Biochemist: The target is a beta-hydroxyacyl-ACP dehydratase from Chromatiaceae, possibly one domain of it: MTQQASIKIPADHPAFTGHFPGRPILPGVVLLDEAARCIAGALSLGPEPLWEISRLKFLRPALPGDQLDLRWSTTAAGDIRFRIERAGEALAEGVLRDATP

The starting nanobody, numbered sequentially, is: QVQLQESGGGLVQAGGSLRLSCAASGRTFSTYSMGWFRQAPGTEREFVAAITSNRRIIYYADSVKGRFTISIDKAKNTVYLQMNSLKPEDTAVYYCAAGADFFSADGSKYWGQGTQVTVSS

Here is the predicted structure of the unmutated complex.
């Protein structure tokens, strides 16, 4: 079953500071953290799940003010495939596995 | 100001284990993702493993998945790389790294000085 959420990238997100002057780009790992937080919340997981990510691709950068679409589905093995898009164009995708001890 | 200091390298026989440590300056873990890269003679520096600043996401290079484990002790401001089932191909200088844009080609990273790992047959 595919699930969805929206991610808003605030134009004043602190991760833009110094990254990069005149050309603000959200760091890829921050985008991953936003997506993982959304998924953990939707699945009612604990406050600090540990995720192992695989098949990670960063295709396009997220920018200040972006409205992004997050889609994910859980495999039979319990892994989570996700894809992040802006207006139908992919920014990132990958597979999360719950690695919480 | 980010300062990184690696330790724990050495000589080990194939099949053996080593644990690398990287001590980081006080605010590094709250600001940056942390990880490990390595560089063998005659090659480009390659990604090994990373953990995000909030410790919620881990990523491994395919060549080390299942053998290496990255972890963090936030109270000690230290990131670790547990390396098991070592192979001669793992021989390299291992660098601790910190960065806000850890996986981007354009992202700035702070680097330690490196620690040598040598795996003999």
């Amino acid at each position: 079953m595919t699930q969805q959420a929206s991610i808003k990238i605030p134009a004043d997100h602190p991760a833009f500071t110094g990254h990069f002057p005149g050309r603000p780009i959200l760091p890829g790992v921050v985008l991953l953290d936003e997506a993982a937080r959304c998924i953990a919340g939707a699945l009612s997981l604990g406050p600090e799940p540990l995720w192992e990510i695989s098949r990670l691709k960063f295709l396009r950068p997220a920018l200040p003010g972006d409205q992004l679409d997050l889609r994910w589905s859980t495999t039979a093995a319990g892994d989570i495939r996700f894809r992040i898009e802006r207006a139908g164009e992919a920014l990132a995708e990958g597979v999360l596995r719950d690695a919480t001890p | 100001q980010v300062q990184l200091q690696e330790s724990g390298g050495g000589l080990v026989q194939a099949g053996g284990s080593l644990r690398l440590s990287c001590a980081a300056s006080g605010r590094t873990f709250s600001t940056y993702s942390m990880g490990w890269f390595r560089q063998a003679p005659g090659t480009e520096r390659e990604f090994v493993a990373a953990i995000t600043s909030n410790r919620r996401i881990i990523y491994y290079a395919d060549s080390v998945k299942g053998r290496f484990t990255i972890s963090i002790d936030k109270a000690k401001n230290t990131v670790y790389l547990q390396m098991n089932s070592l192979k001669p191909e793992d021989t390299a200088v291992y660098y601790c790294a910190a960065g806000a844009d850890f996986f981007s080609a354009d992202g700035s990273k702070y680097w330690g000085q490196g620690t040598q790992v040598t795996v003999s047959s």

Structural biologist: All the structures and binding effects here come from computation rather than measurement.

Biochemist: The first round changes the nanobody's Ile57 to Arg, in CDR2. What happens?

Structural biologist: Predicted binding is far weaker, so Ile57 stays. Isoleucine rests against the target's Leu32, Ala36, Trp51 and Ile53, whereas the arginine variant cannot be placed reliably. A long, charged side chain probably suits that hydrophobic patch poorly.

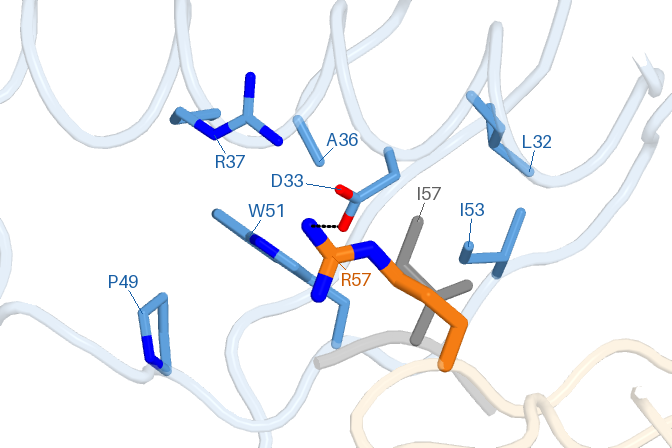
Ile57 to Arg near target Leu32, Ala36, Trp51 and Ile53, with the old side chain gray, the new one orange and target residues blue. The close-ups each come from a single predicted structure, whose polar contacts are dashed; the discussion ignores those that don't recur across predictions.

Biochemist: And next door, Ile58 to Tyr?

Structural biologist: The modelled interface deteriorates sharply, and we keep isoleucine. It touches target Leu50, and its backbone hydrogen-bonds to the strand carrying Trp51 and Ile53. Tyrosine yields no trustworthy complex, perhaps because its ring is too bulky for that close pairing.

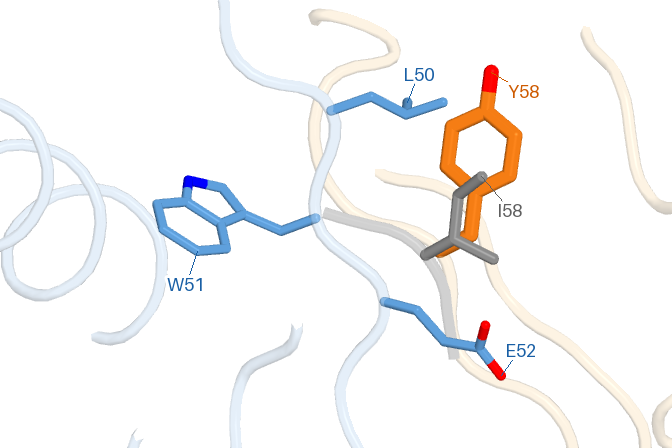
Ile58 to Tyr beside target Leu50, Trp51 and Glu52.

Biochemist: What about Ile58 to Val?

Structural biologist: That is predicted to boost binding greatly, and it becomes the best design so far. Valine preserves the backbone pairing and lies against target Glu52 instead of Leu50. The nanobody's Tyr32 gains target Ala15 and Val30, and its Ala100 gains Pro27, though its Tyr59 and Asp101 lose some packing. A smaller side chain that still favors a strand may let the binder settle more closely.

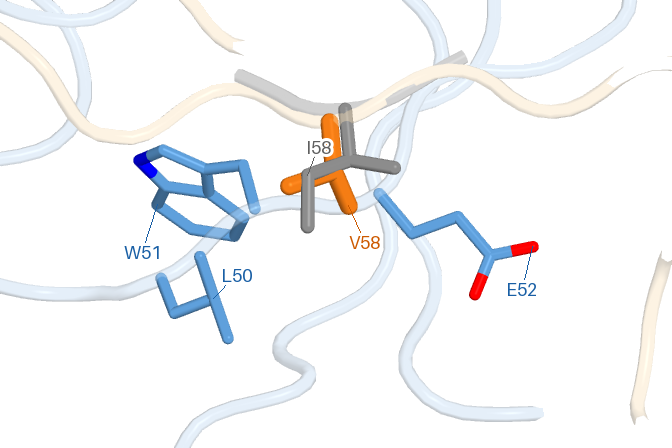
Ile58 to Val beside target Leu50, Trp51 and Glu52.

Biochemist: With Val58 in place, how does Arg56 to Ser fare?

Structural biologist: It is expected to reduce affinity, so Arg56 remains. In the best design so far, arginine forms a salt bridge with target Glu48, hydrogen-bonds to its backbone and leans on Leu50. Serine keeps the backbone pairing with Trp51 and finds a hydrogen bond to target Asp33, which apparently cannot replace arginine's reach and charge.

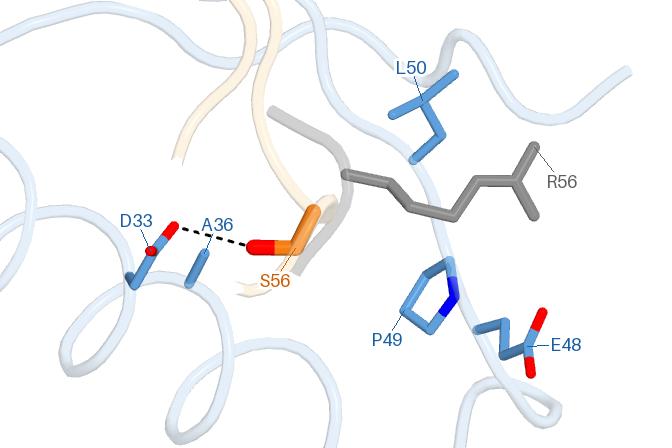
Arg56 to Ser among target Asp33, Glu48 and Leu50.

Biochemist: Suppose Arg55 to Gly comes together with Arg56 to Ser.

Structural biologist: The pair is predicted to bind worse, and is set aside. Arg55 lies against target Asp33 and Arg37, while glycine only grazes Leu50. Ser56 again trades the Glu48 salt bridge for a hydrogen bond to Asp33. Since serine alone is already unfavorable, this says little about glycine.

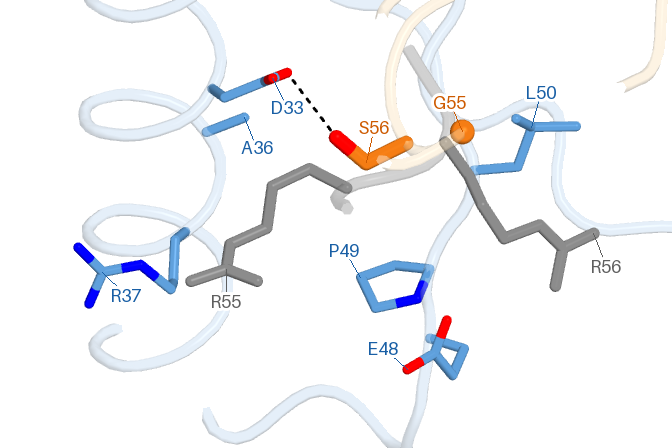
Arg55 to Gly and Arg56 to Ser near target Asp33, Arg37, Glu48 and Leu50.

Biochemist: What does Arg55 to Trp do?

Structural biologist: Predicted binding becomes much weaker, so it is dropped. Tryptophan gives up arginine's contacts with target Asp33 and Arg37 without finding a lasting partner, and the nanobody's Tyr32 loses target Ala15 and Val30. The large ring may disturb how the loops sit.

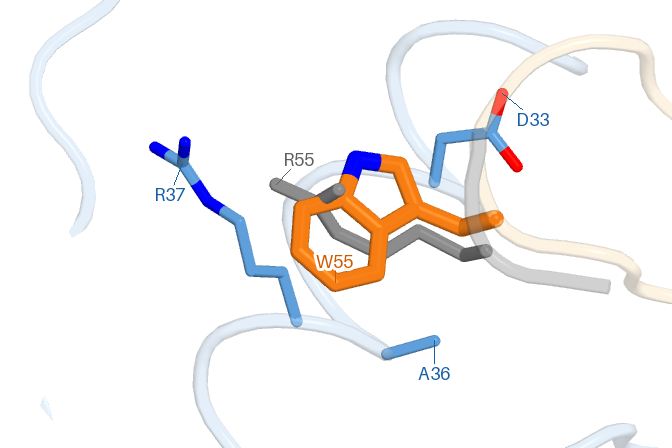
Arg55 to Trp near target Asp33, Ala36 and Arg37.

Biochemist: Over in CDR3, what about Ala105 to Glu?

Structural biologist: It is predicted to diminish binding, and alanine stays. Neither residue touches the target consistently, so the contacts don't explain this result.

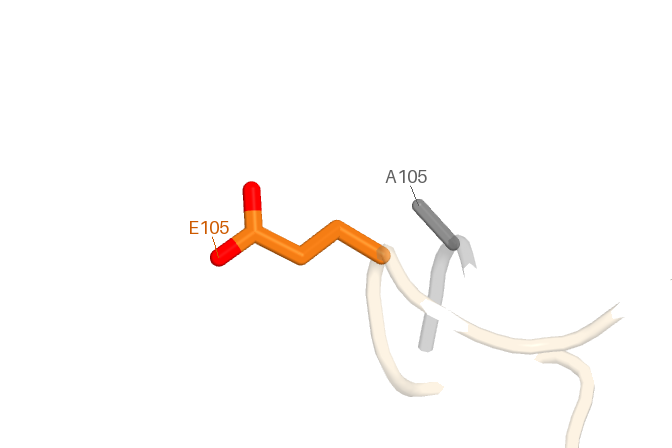
Ala105 to Glu, with no target residue close enough to show.

Biochemist: The next round pairs Ser33 to Val, in CDR1, with Tyr59 to His, in CDR2.

Structural biologist: Predicted binding is essentially unchanged, and neither is carried forward. The nanobody's residue 33 just brushes target Val29 either way. Histidine keeps tyrosine's packing against target Ile53 and adds a hydrogen bond to its backbone. Both substitutions may be tolerated, or their effects may cancel.

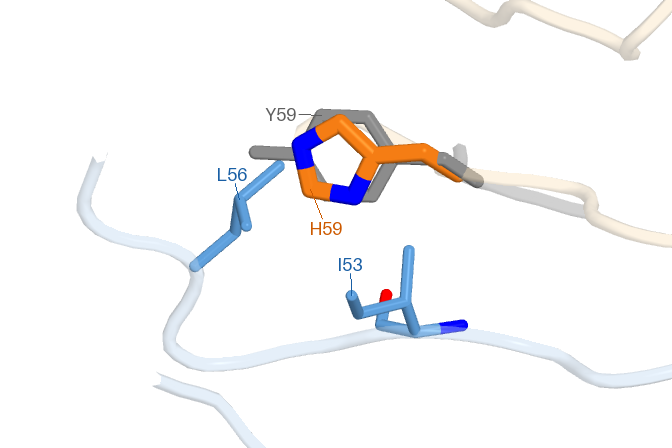
Tyr59 to His beside target Ile53 and Leu56.

Biochemist: And reversing a charge, with Arg56 to Glu?

Structural biologist: That is expected to reduce affinity severely, so we retain Arg56. The backbone pairing with target Trp51 survives, but the contacts with Glu48 and Leu50 vanish. Glutamate brings negative charge toward the acidic Glu48, which may be why it fares worse than neutral serine.

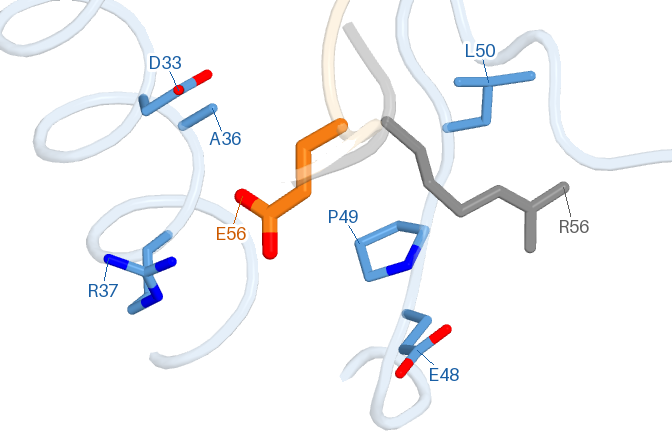
Arg56 to Glu near target Asp33, Glu48 and Leu50.

Biochemist: How about Arg55 to Gly by itself?

Structural biologist: The modelled interface improves greatly, making this the best design so far. Arginine's packing against target Asp33 and Arg37 gives way to a faint touch on Leu50, so added contacts don't explain it. Glycine may relieve crowding, remove repulsion from Arg37 or let CDR2 bend more comfortably. Ser56 seems to mask this benefit in the earlier pair.

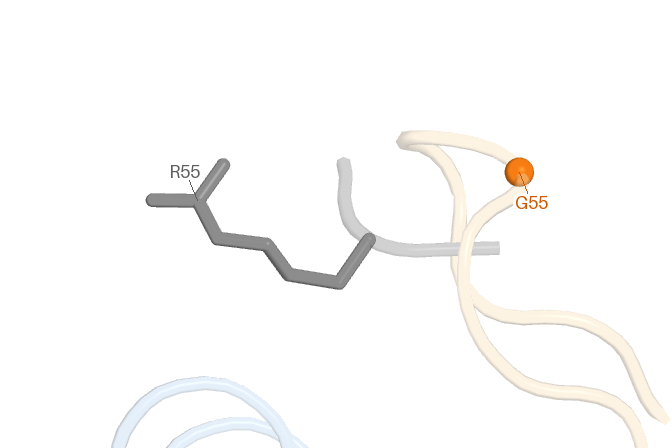
Arg55 to Gly, with the old binder laid onto the new pose and no target residue close enough to show.

Biochemist: Building on Gly55, what comes of Ser30 to Asn with Phe102 to Leu?

Structural biologist: Predicted binding is stronger, and both join the best design so far. In CDR1, Asn30 hydrogen-bonds to the backbone of target Thr17, where serine has no stable contact. In CDR3, Leu102 loses phenylalanine's light touch on target Val29. Nearby, the nanobody's Asp101 gains Val29, and its Phe103 gains target Leu32 while leaving Phe58. The new hydrogen bond plausibly helps, but neither substitution can be credited alone.

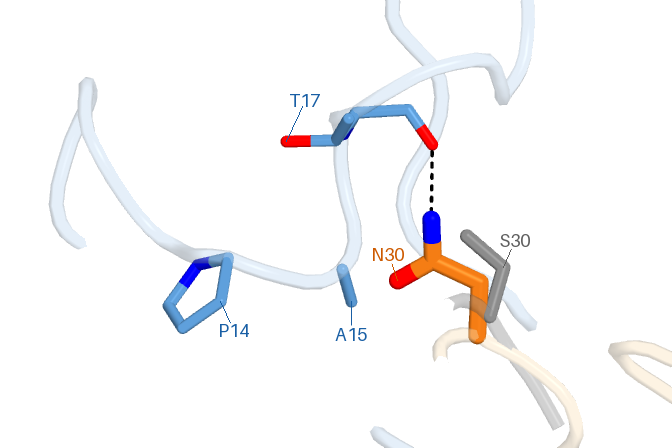
Ser30 to Asn near target Pro14, Ala15 and Thr17.

Biochemist: Then Gly55 to Leu with Asp101 to Glu?

Structural biologist: This variant is predicted to bind far worse, and both are discarded. Leucine finds no lasting contact. Glutamate keeps aspartate's hydrogen bond to the backbone of target Gly28, but packs against Pro27 instead of Gly28 and Val29. The nanobody's Asn30 and Tyr32 also lose their contacts. Bulk at position 55 is a reasonable suspect, though either substitution could be responsible.

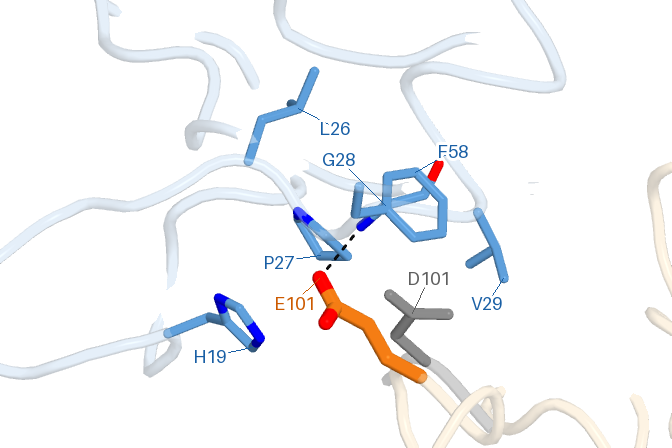
Asp101 to Glu near target Pro27, Gly28 and Val29.

Biochemist: What follows from Tyr32 to Phe together with Thr52 to Glu?

Structural biologist: The modelled interface deteriorates badly, so neither is kept. Phenylalanine fails to hold tyrosine's contacts with target Ala15 and Val30. In CDR2, glutamate presses on target Val29, which threonine only skims. Losing the hydroxyl or putting a charge against a hydrophobic residue could each be costly; this round can't separate them.

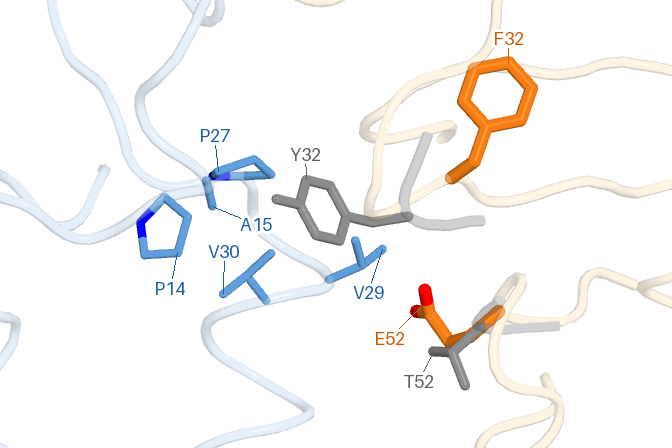
Tyr32 to Phe and Thr52 to Glu near target Ala15, Val29 and Val30.

Biochemist: Elsewhere in CDR2, what about Asn54 to Leu?

Structural biologist: It is predicted to diminish binding substantially, and Asn54 stays. Asparagine hydrogen-bonds to target Asp33, in a helix, whereas leucine can only rest against it. The nanobody's Thr52 picks up a hydrogen bond to Asp33, but its Ile57 loses Asp33 and Trp51. That carboxylate probably needs a polar partner at position 54.

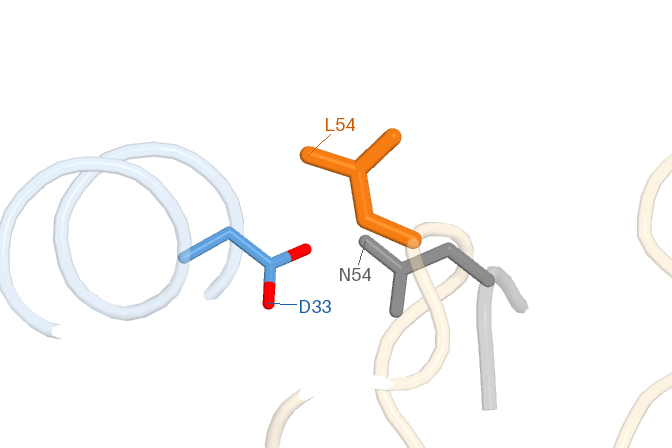
Asn54 to Leu beside target Asp33.

Biochemist: And Tyr32 to Met?

Structural biologist: Much weaker binding is predicted, so tyrosine remains. Methionine doesn't maintain the packing against target Ala15 and Val30, and the nanobody's Asn30 and Asp101 lose their hydrogen bonds to the target backbone. Tyrosine's rigid ring and polar tip may help seat both CDR1 and CDR3.

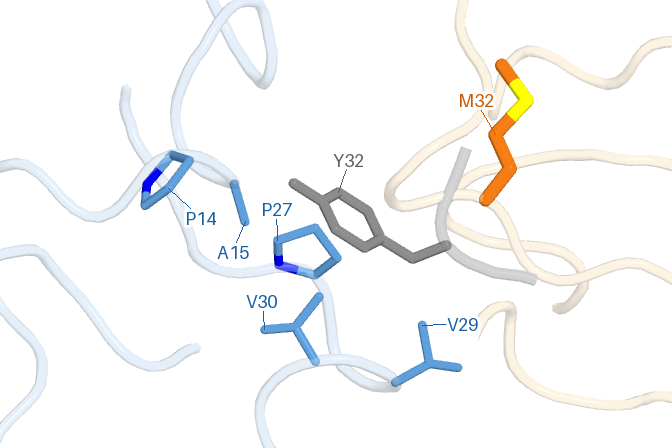
Tyr32 to Met near target Ala15, Pro27 and Val30.

Biochemist: What happens with Tyr59 to Phe plus Asp101 to Glu?

Structural biologist: They are expected to reduce affinity, and are not adopted. Phenylalanine keeps target Ile53 but loses Leu56. Glutamate again shifts to target Pro27, this time also losing the hydrogen bond to Gly28, and the nanobody's Phe103 and Ser104 shed contacts. The longer acid may fit poorly, but it is never tried alone.

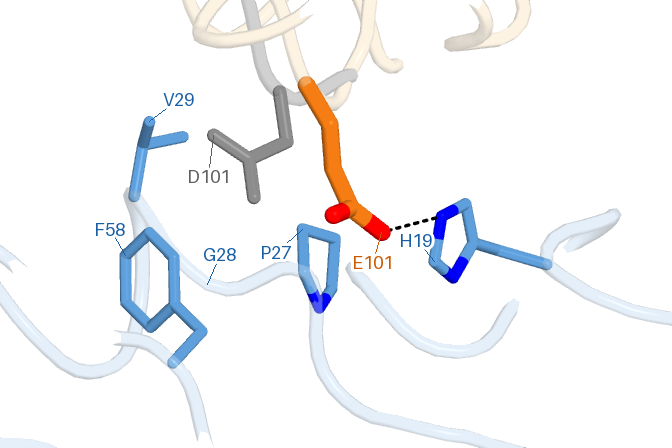
Asp101 to Glu near target Pro27, Gly28 and Val29.

Biochemist: Which design comes out best overall?

Structural biologist: The one carrying Ser30 to Asn, Arg55 to Gly, Ile58 to Val and Phe102 to Leu. It is predicted to bind far better than the starting nanobody, with a confidently modelled interface: QVQLQESGGGLVQAGGSLRLSCAASGRTFNTYSMGWFRQAPGTEREFVAAITSNGRIVYYADSVKGRFTISIDKAKNTVYLQMNSLKPEDTAVYYCAAGADLFSADGSKYWGQGTQVTVSS

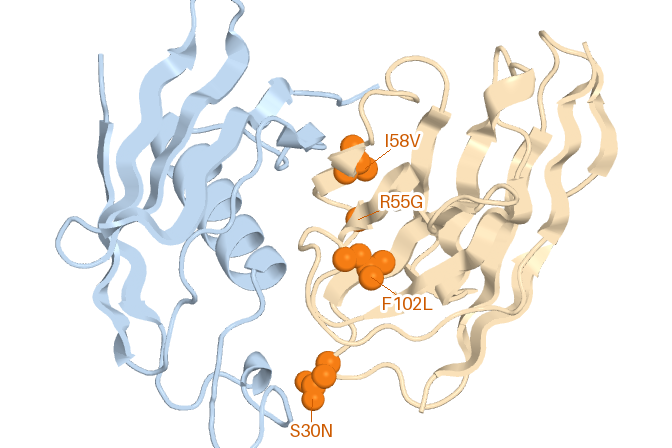
The whole final complex, with the target pale blue, the binder pale orange and side chains that differ from the start as orange spheres.

Biochemist: So what does this target want from a binder?

Structural biologist: The predictions favor a CDR2 that pairs its backbone with the target strand from Trp51 to Ile53. Along it, the binder does best with a hydrogen-bonding Asn54 for target Asp33, a minimal Gly55, a positive Arg56 for Glu48, a hydrophobic Ile57 for Leu32, Trp51 and Ile53, and a compact Val58. The binder's aromatic Tyr59 and Tyr60 extend the contact along the target's Glu52, Ile53 and Leu56.

In CDR1, they favor Tyr32 against target Ala15 and Val30. In CDR3, the short Asp101 hydrogen-bonds to the backbone of target Gly28, while Phe103 covers the target's hydrophobic Val29, Leu32, Ile53 and Leu56. The binder's Asn30 and Leu102 are supported only as a pair.

On the binder, the predictions argue against bulk at 55, a large ring at 58, arginine at 57, losing the positive charge at 56, leucine at 54, methionine at 32 and glutamate at 105. Glutamate at 52 or 101 and phenylalanine at 32 or 59 also look risky, though each appears only alongside another substitution.